The antibody Fv covered a surface of RelE, an addiction module toxin from Campylobacterota, made up of acidic loops, neighbouring strands and part of the C-terminal helix. All structures and shifts in binding described here came from computation, not experiment.

Target sequence: MAKIEYIPNFAKKIKKLNKKNKNLLNDIKELVKVLEKEPTTGIFLGNDIYKIRIANSSKHIGKRGGFRVITYYVDENEIIYLIEMYEKNSIENISIKKLTEIIEKEIINN

Starting design: VH: QVQLQHSGGGLEQPGGSLRISCAASGFFFRIQRMSWVRQAPGKGLQWVSTISGRTGAAHYADSVRGRFTVSRDTSKNMVYLQMNSLRVEDTALYYCVKVGYNQSFWGQGTLVTVSS VL: DIQMTQSPATLSVSPGETVTLSCRASQSVSSRLAWYRHKAGQAPMILVSGASIRGSGAPARFSGSGYGTEFTLTITSLQSEDFAVYYCLQYYTSPWTFGQGTKVEVK

Co-folded model of the target and the binder:
């Protein structure tokens, strides 16, 4: 099974989202179970980056209206990095360019 | 889109040398491993070499160890295979390969012919 | 090096048949086993990785199973594009090694 790593950017987003979503950690726990079994779950965005939709159980919202999680997969090490997390319709939607910058700073050039 | 573009190849004499190259794009080249696979005429696929992403460590099939060197230039996103002390049995179509979890991406291949 | 042995060497079958290809490792490769379909003039296509995980873009008619030293690829309802050579690859330890191939040809 692949190893899950949280990067600093993701940790910050969890901390903020948890203030408004009391059951967030259970939603993330379920996501981790899915990813450990199927590392490339979600929509491929290029550059080994994936977007996965998950439910917001705190607000009883299903996957289509819940959260988006961005992951990055490293084949040689079989590591899945959790990169970014946001709500659907958030003005904090993140561009591919910004995702690339985060990955380079926090993973590649670390 | 992952793209792997070959260059080099051609005809050499036994005992000669040749370098083949692969230009990569569409992924974070510096931390992803790259591999060379070959297929001799009428034969199956043979793994030749792998270069580790982050560490740059190289691994080789027994048949080429000591004669071939895999290397990379991360500033240019290039992978190289330096082939020394060539033998007739090194004649093959050489592929540059990037392997993902459940995907693989192969270049178009470049032909190396070793003949007296 | 880990030797990979495929059987049969050649399989003559008709379109629409279900076939099973075998791959045996000389020592355990855990689940680090991939299957490729290779048609002449084209790059190999990954069908299965991790012994049983269907490759991205691989048709649903392909399925893999096995663990350790014994592995199989099953093709249900064989299509015209499936007449090709099939390779297993162990990627458990360096050097990675392919099996010698199984040729699937029209009867």
């Amino acid at each position: 099974m692949a190893k899950i790593e949280y990067i600093p950017n993701f940790a910050k987003k969890i901390k903020k989202l948890n203030k408004k979503n009391k059951n967030l950690l259970n939603d993330i726990k379920e996501l981790v179970k899915v990813l450990e079994k199927e590392p490339t779950t979600g929509i491929f965005l290029g550059n080994d980056i994936y977007k996965i939709r998950i439910a917001n159980s705190s607000k009883h919202i299903g996957k289509r209206g819940g959260f988006r999680v961005i992951t990055y997969y490293v084949d040689e090490n079989e590591i899945i990095y959790l990169i970014e997390m946001y709500e659907k319709n958030s003005i904090e939607n993140i561009s591919i360019k910004k995702l690339t910058e985060i990955i380079e700073k926090e993973i590649i050039n670390n | 889109q992952v793209q792997l573009q070959h260059s080099g190849g051609g005809l050499e004499q036994p005992g000669g040398s040749l370098r083949i190259s692969c230009a990569a794009s569409g992924f974070f080249f510096r931390i992803q491993r790259m591999s060379w696979v070959r297929q001799a005429p009428g034969k199956g696929l043979q793994w030749v070499s792998t270069i580790s992403g982050r560490t740059g460590a190289a691994h080789y099939a027994d048949s080429v160890r000591g004669r071939f060197t895999v290397s990379r230039d991360t500033s240019k996103n290039m992978v190289y295979l330096q082939m020394n002390s060539l033998r007739v049995e090194d004649t093959a179509l050489y592929y540059c390969v990037k392997v993902g979890y459940n995907q693989s991406f192969w270049g178009q291949g470049t032909l190396v012919t070793v003949s007296s | 090096d880990i030797q990979m042995t495929q059987s049969p060497a050649t399989l003559s079958v008709s379109p629409g048949e279900t076939v099973t290809l075998s791959c045996r490792a000389s020592q355990s490769v855990s689940s680090r086993l991939a299957w490729y379909r290779h048609k002449a003039g084209q790059a190999p296509m990954i069908l299965v990785s991790g012994a049983s995980i269907r490759g991205s873009g691989a048709p649903a008619r392909f399925s893999g199973s096995g663990y350790g030293t014994e592995f199989t690829l099953t093709i249900t309802s064989l299509q015209s594009e499936d007449f090709a050579v099939y390779y297993c690859l162990q990627y458990y330890t360096s050097p990675w090694t392919f099996g010698q191939g199984t040729k699937v040809e029209v009867k």

Residues are numbered sequentially along each chain, with H: and L: marking the binder's heavy and light chains; target residues carry no prefix. The starting design served as the initial lead, and each mutant was built on, and compared with, the current lead.

The first mutant was H:F27G + L:R32K. The backbone of H:Phe27, in CDR-H1, had hydrogen-bonded to Asn47, while L:Arg32, in CDR-L1, had formed a salt bridge with Glu78. The modelled interface deteriorated sharply, and no reliable pose emerged. Since lysine preserved the charge, a loop loosened by glycine was a plausible, though unproven, cause.

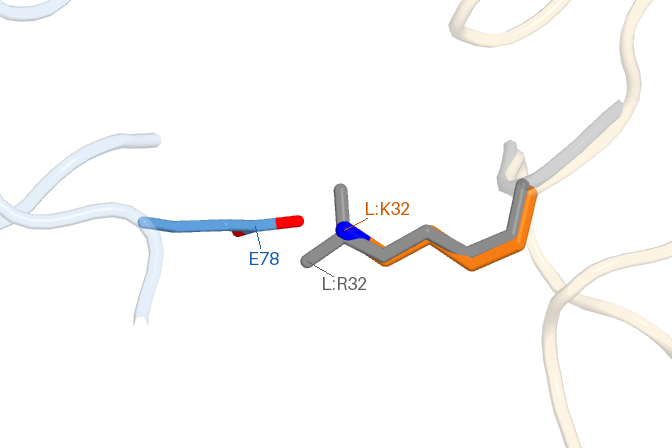
L:R32K beside Glu78, with the old side chain gray, the new one orange and the target's residues blue. In every panel, a dashed line is a polar contact in that particular model; the description keeps to bonds found in a majority of the models.

In H:R54K + H:Y101N, the CDR-H2 arginine had hydrogen-bonded to the backbones of Ile107 and Ile108, and the CDR-H3 tyrosine had rested against Pro39, Thr40 and Tyr73. The modelled interface improved, making this the current lead. H:Lys54 lay against Asn77, while H:Asn101 contacted Thr40 and hydrogen-bonded to Asp48, the Tyr73 backbone and, through its own backbone, Asp75. A small amide may have suited these polar surroundings, although neither substitution was tested alone.

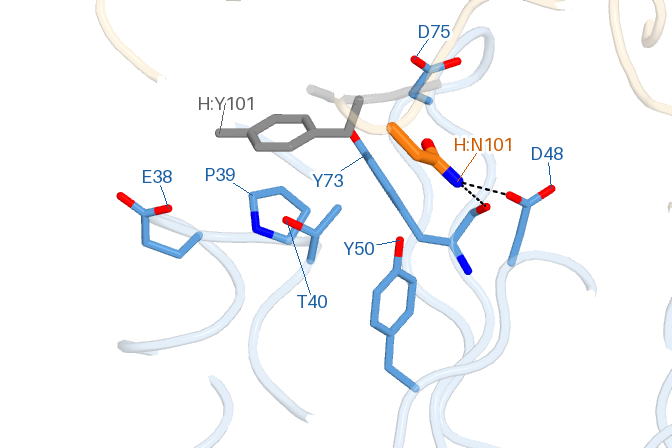
H:Y101N among Pro39, Thr40, Asp48, Tyr73 and Asp75.

Next came H:F27L + L:R32K. In the current lead, H:Phe27 only grazed Asn47, and L:Arg32 still paired with Glu78. The modelled interface deteriorated. Lysine kept the salt bridge, but leucine found no steady partner. Although contacts appeared at Phe44 and Tyr50, hydrogen bonds from H:Gln32 to Asp48 and from H:Asn101 to Asp75 disappeared, perhaps at greater cost.

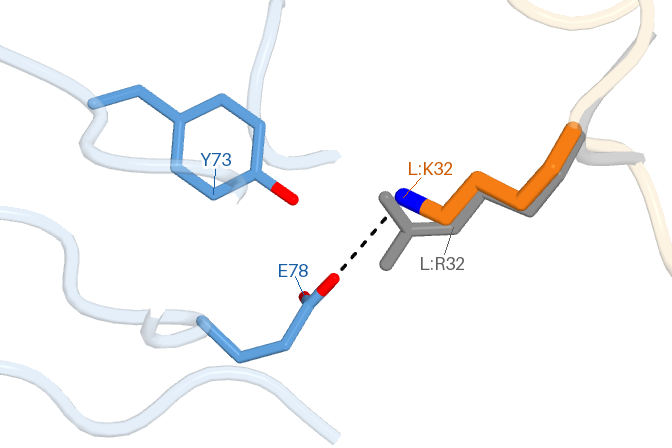
L:R32K near Tyr73 and Glu78.

H:F28S + H:K98T replaced a CDR-H1 ring nestled among Asn47, Tyr72, Thr100, Ile103, Glu104 and Ile108, and a CDR-H3 lysine paired with Asp48. A large deterioration followed, leaving the binder's modelled position uncertain. Serine probably could not fill this largely hydrophobic patch, and threonine could not form a salt bridge; either loss might have sufficed.

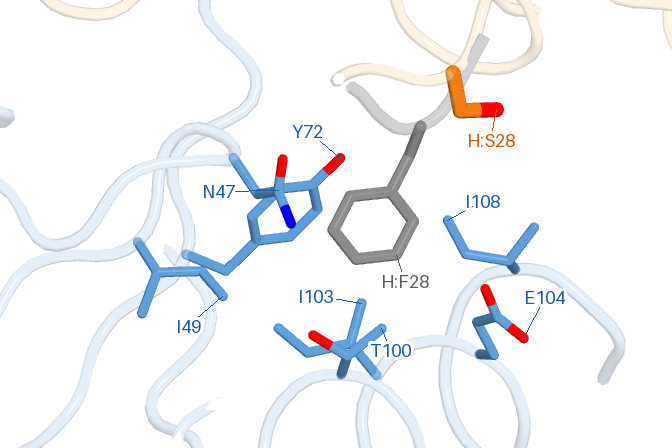
H:F28S among Asn47, Tyr72, Ile103 and Ile108.

The mutant H:S52R + H:N101F altered a CDR-H2 serine hydrogen-bonded to Glu76 and the asparagine linked to Asp48, Tyr73 and Asp75. The modelled interface deteriorated severely, with no dependable arrangement of the chains. Arginine may have been too bulky despite its complementary charge, and phenylalanine lacked the amide's hydrogen-bonding groups.

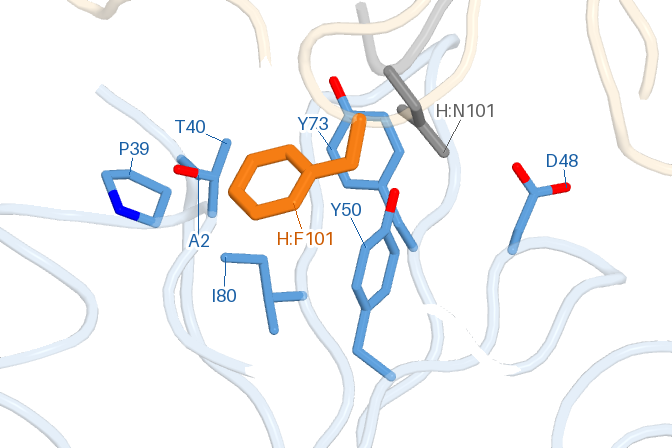
H:N101F near Pro39, Thr40, Asp48 and Tyr73.

H:G53N + L:R32Q changed a CDR-H2 glycine whose backbone bonded to Glu76, along with the arginine facing Glu78. Here the modelled interface became much poorer, and its contacts could not be trusted. Asparagine might have strained a turn suited to glycine, while neutral glutamine gave up the charge attraction to Glu78.

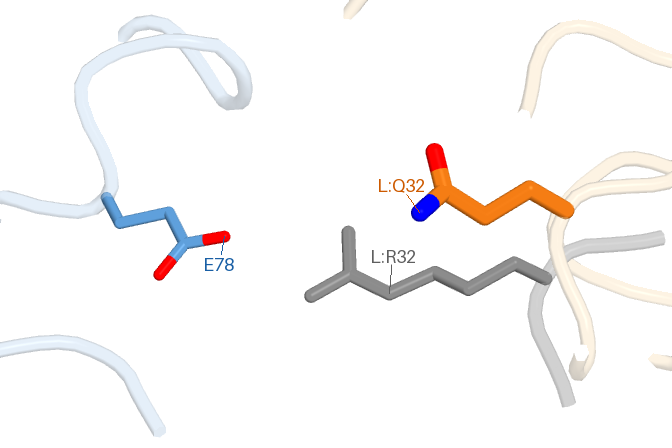
L:R32Q beside Glu78.

In H:N101D + L:R32A, the asparagine had bonded to Asp48, Tyr73 and Asp75, and the arginine to Glu78. The modelled interface deteriorated greatly, and the Fv could not be placed with confidence. Adding a negative charge while removing a positive one probably suited this acidic surface poorly, though the two effects could not be separated.

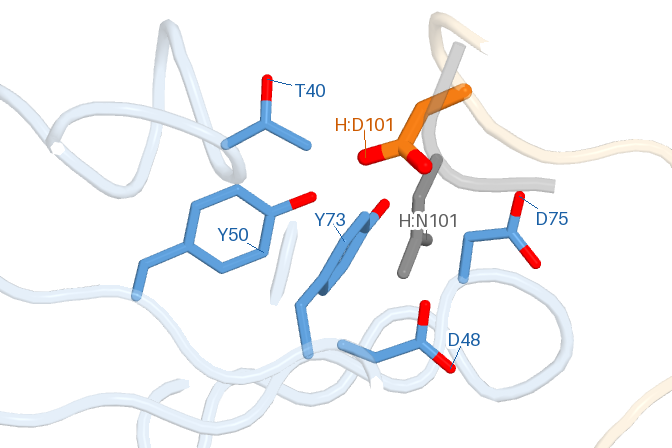
H:N101D among Thr40, Asp48, Tyr73 and Asp75.

H:G26D + H:S52Y replaced a CDR-H1 glycine that brushed Asn47 and the serine bonded to Glu76. The deterioration was again large, with no credible modelled pose. Like arginine before it, tyrosine may have crowded the serine's site, although an aspartate near the loop bearing Asp48 could also have contributed.

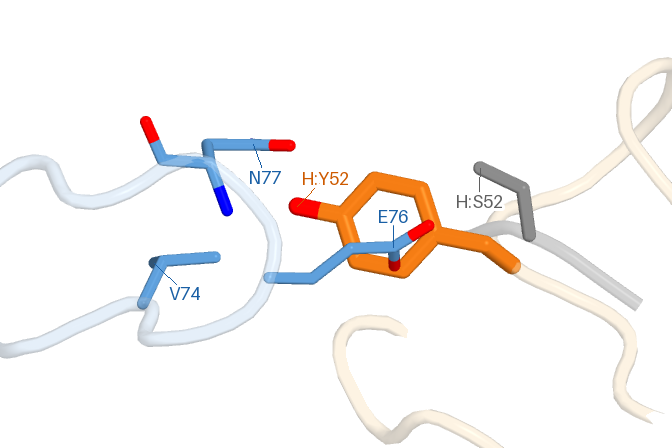
H:S52Y near Val74, Glu76 and Asn77.

Both substitutions in H:V99G + H:N102W lay in CDR-H3, where valine had lightly touched Asp75 and asparagine had skimmed Thr40. The modelled interface improved, and the mutant became the current lead. H:Trp102 spread across Ala2, Pro39, Tyr73 and Glu78, its backbone bonding to Asp75, while H:Gly99 remained marginal. H:Asn101 traded its bonds to Asp48 and Tyr73 for one to Glu78, and H:Gln103 gained one to Tyr50. The broad indole may have added useful packing, perhaps helped by a more flexible loop, but the two contributions were not separated.

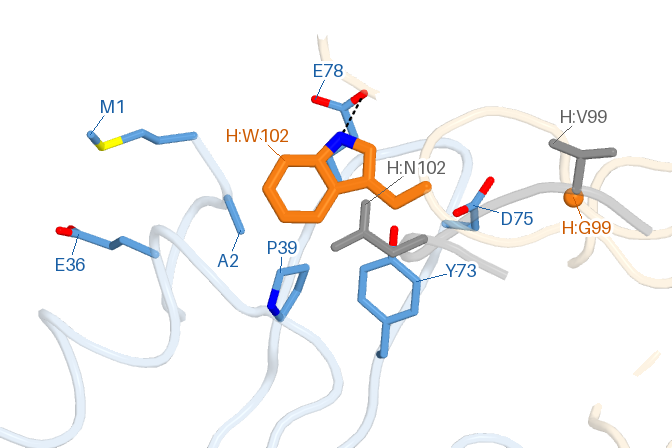
H:V99G + H:N102W with Ala2, Pro39, Tyr73, Asp75 and Glu78.

H:F28H + H:R33D altered two CDR-H1 residues, the phenylalanine seated between Tyr72 and the C-terminal helix and an arginine lying against Glu76. The modelled interface deteriorated steeply, and the complex had no reliable geometry. Histidine, though aromatic, was smaller and more polar, and probably a poorer match for Ile103 and Ile108. Aspartate may also have been repelled by Asp75 and Glu76.

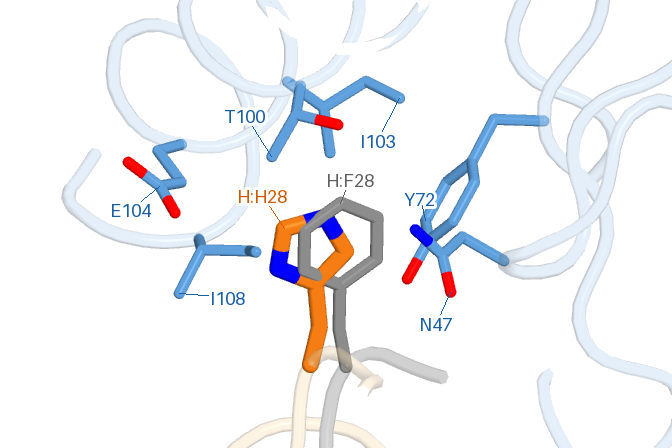
H:F28H among Asn47, Tyr72, Ile103, Glu104 and Ile108.

H:Q103R + L:P95T followed. The CDR-H3 glutamine had contacted Thr40 and bonded to Tyr50 and, by its backbone, Asp75; the CDR-L3 proline had made no lasting contact. The modelled interface improved, so both substitutions were carried forward. H:Arg103 leaned on Phe44, while L:Thr95, like the proline, lacked a steady partner. H:Gln32 gained hydrogen bonds to Tyr72 and the Tyr73 backbone, and backbone bonding to Asn47 shifted to H:Phe28. The benefit may have come from this resettling or from extra positive charge near an acidic surface.

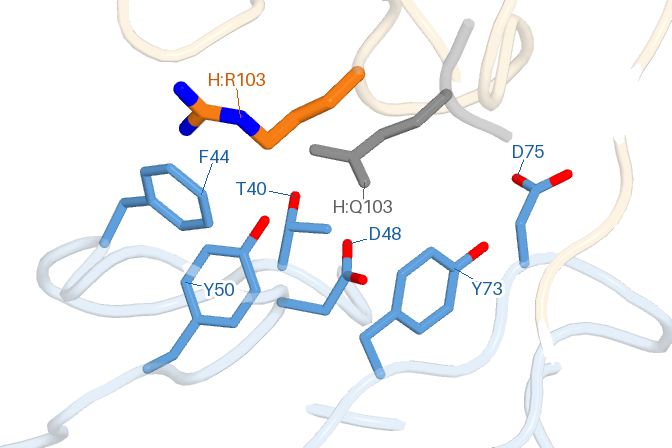
H:Q103R near Thr40, Phe44, Asp48, Tyr50 and Asp75.

In H:R103S + H:F105W, both of the original CDR-H3 side chains had rested on Phe44. This pair made the modelled interface deteriorate. Tryptophan maintained the contact with Phe44, whereas serine lost it and scarcely reached Tyr50 and Asp75. New hydrogen bonds from H:Gly100 and H:Asn101 to Asp75 did not compensate, suggesting that the arginine's length or charge mattered.

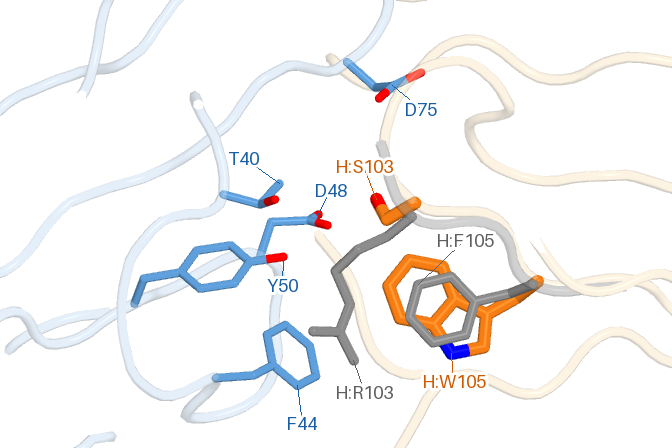
H:R103S + H:F105W near Phe44, Tyr50 and Asp75.

The mutant H:R33S + H:G100N replaced an arginine that now lay against Asp75 and Glu76, forming a salt bridge with the former, and a CDR-H3 glycine at the edge of Asp75. The modelled interface deteriorated. Serine made only glancing contact with the two acids, and asparagine engaged Asp75 no more than glycine had. The lost salt bridge was one possible cause, and reduced freedom in the loop another.

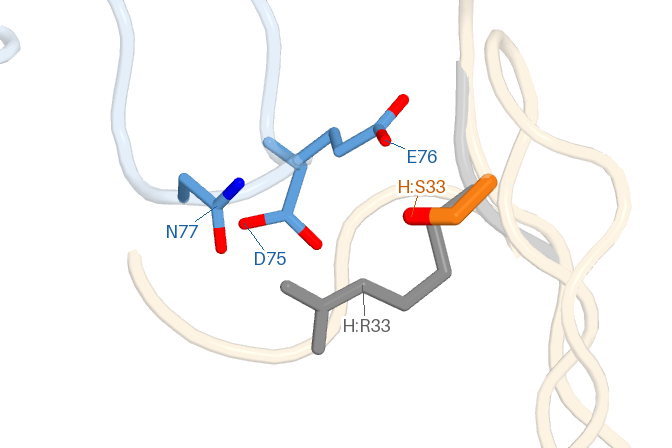
H:R33S beside Asp75, Glu76 and Asn77.

H:R33S + H:K54R removed the same partner of Asp75 and restored arginine where lysine had only brushed Glu76. The modelled interface was essentially unchanged, and the current lead was retained. Serine again hardly met the acids, and H:Gly53 lost its bond to Glu76. However, H:Arg54 hydrogen-bonded to Tyr81, H:Asn101 to Tyr73, and the H:Gly99 backbone to Asp75. These gains may have offset the losses, so the salt bridge appeared replaceable.

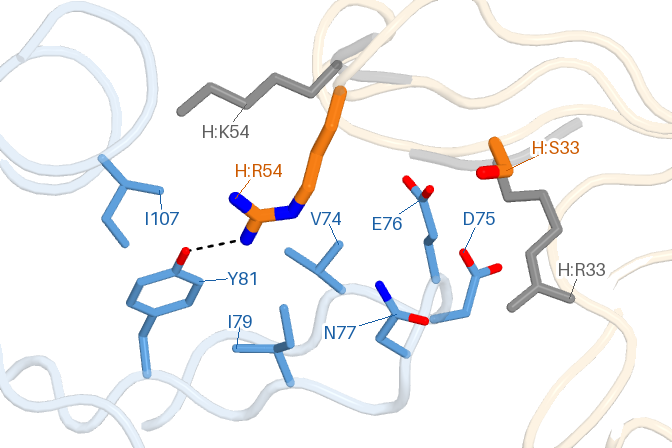
H:R33S + H:K54R with Asp75, Glu76, Asn77 and Tyr81.

In H:N101D + H:F105W, the asparagine had lain against Asp75 and the phenylalanine against Phe44. The modelled interface held roughly steady, and neither substitution was kept. Tryptophan stayed on Phe44, while aspartate hydrogen-bonded to Tyr73 but sat close to the like charges of Asp75 and Glu78. H:Arg33 lost its salt bridge, perhaps balanced by new contacts from H:Gly99 to Asp75 and from H:Trp102 to Thr40. Aspartate was thus tolerated in this setting, hinting that L:R32A had contributed to the earlier deterioration, although CDR-H3 had since changed.

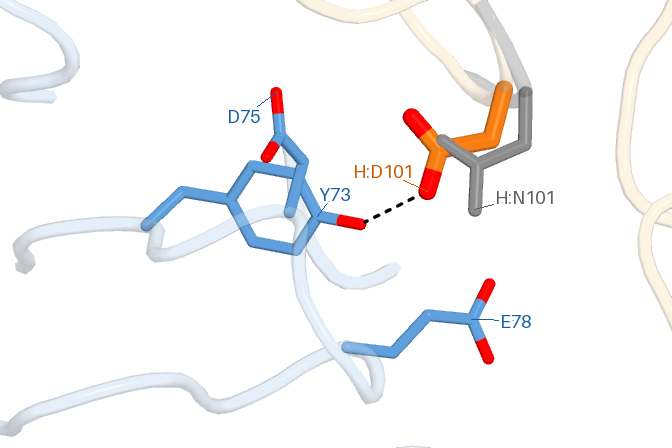
H:N101D near Tyr73, Asp75 and Glu78.

H:F28S + H:R103A shortened the phenylalanine held against Asn47, Tyr72 and the C-terminal helix, and the arginine resting on Phe44. The modelled interface deteriorated drastically, leaving no trustworthy placement. Both substitutions removed packing surface, but every mutant lacking H:Phe28 had fared this badly, which suggested that its ring was an anchor.

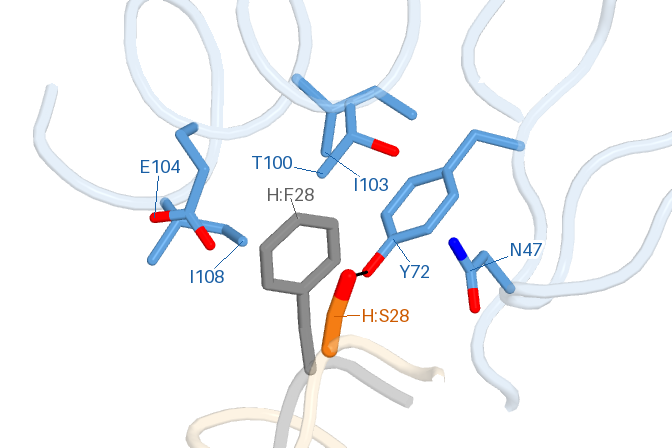
H:F28S among Asn47, Tyr72, Thr100, Ile103 and Ile108.

The best design overall was therefore H:R54K + H:V99G + H:Y101N + H:N102W + H:Q103R + L:P95T. Its modelled interface was greatly improved over the start and was predicted with confidence.

Final design: VH: QVQLQHSGGGLEQPGGSLRISCAASGFFFRIQRMSWVRQAPGKGLQWVSTISGKTGAAHYADSVRGRFTVSRDTSKNMVYLQMNSLRVEDTALYYCVKGGNWRSFWGQGTLVTVSS VL: DIQMTQSPATLSVSPGETVTLSCRASQSVSSRLAWYRHKAGQAPMILVSGASIRGSGAPARFSGSGYGTEFTLTITSLQSEDFAVYYCLQYYTSTWTFGQGTKVEVK

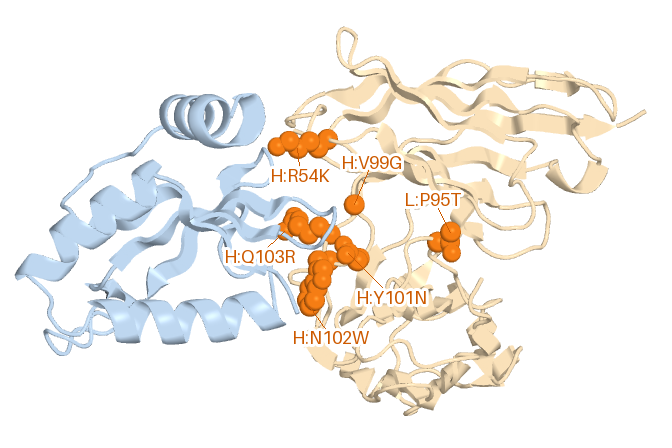
The whole final complex, with the target pale blue, the binder pale orange and the side chains that differ from the start as orange spheres.

Because substitutions always came in pairs, the preferences of single positions remained inferences. The predictions favored a large hydrophobic ring, H:Phe28, against Tyr72, Ile103 and Ile108, with H:Ile31 packed alongside. In CDR-H3 they favored a small polar residue such as H:Asn101, the broad aromatic H:Trp102 (introduced with H:Gly99), which finally lay on Glu38 and Pro39, and the long H:Arg103 beside an aromatic H:Phe105 on Phe44.

Around the acidic loops, the predictions favored positive charges and hydrogen-bond donors: H:Lys98 at Asp48, L:Arg32 at Glu78, H:Gln32 at Asp48 and Tyr72, and the compact H:Ser52 and H:Gly53 at Glu76, with H:Arg33 at Asp75 more open to replacement. They disfavored mutants that shrank H:Phe27 or H:Phe28, enlarged H:Ser52 or H:Gly53, neutralized H:Lys98 or L:Arg32, or reversed the charge of H:Arg33.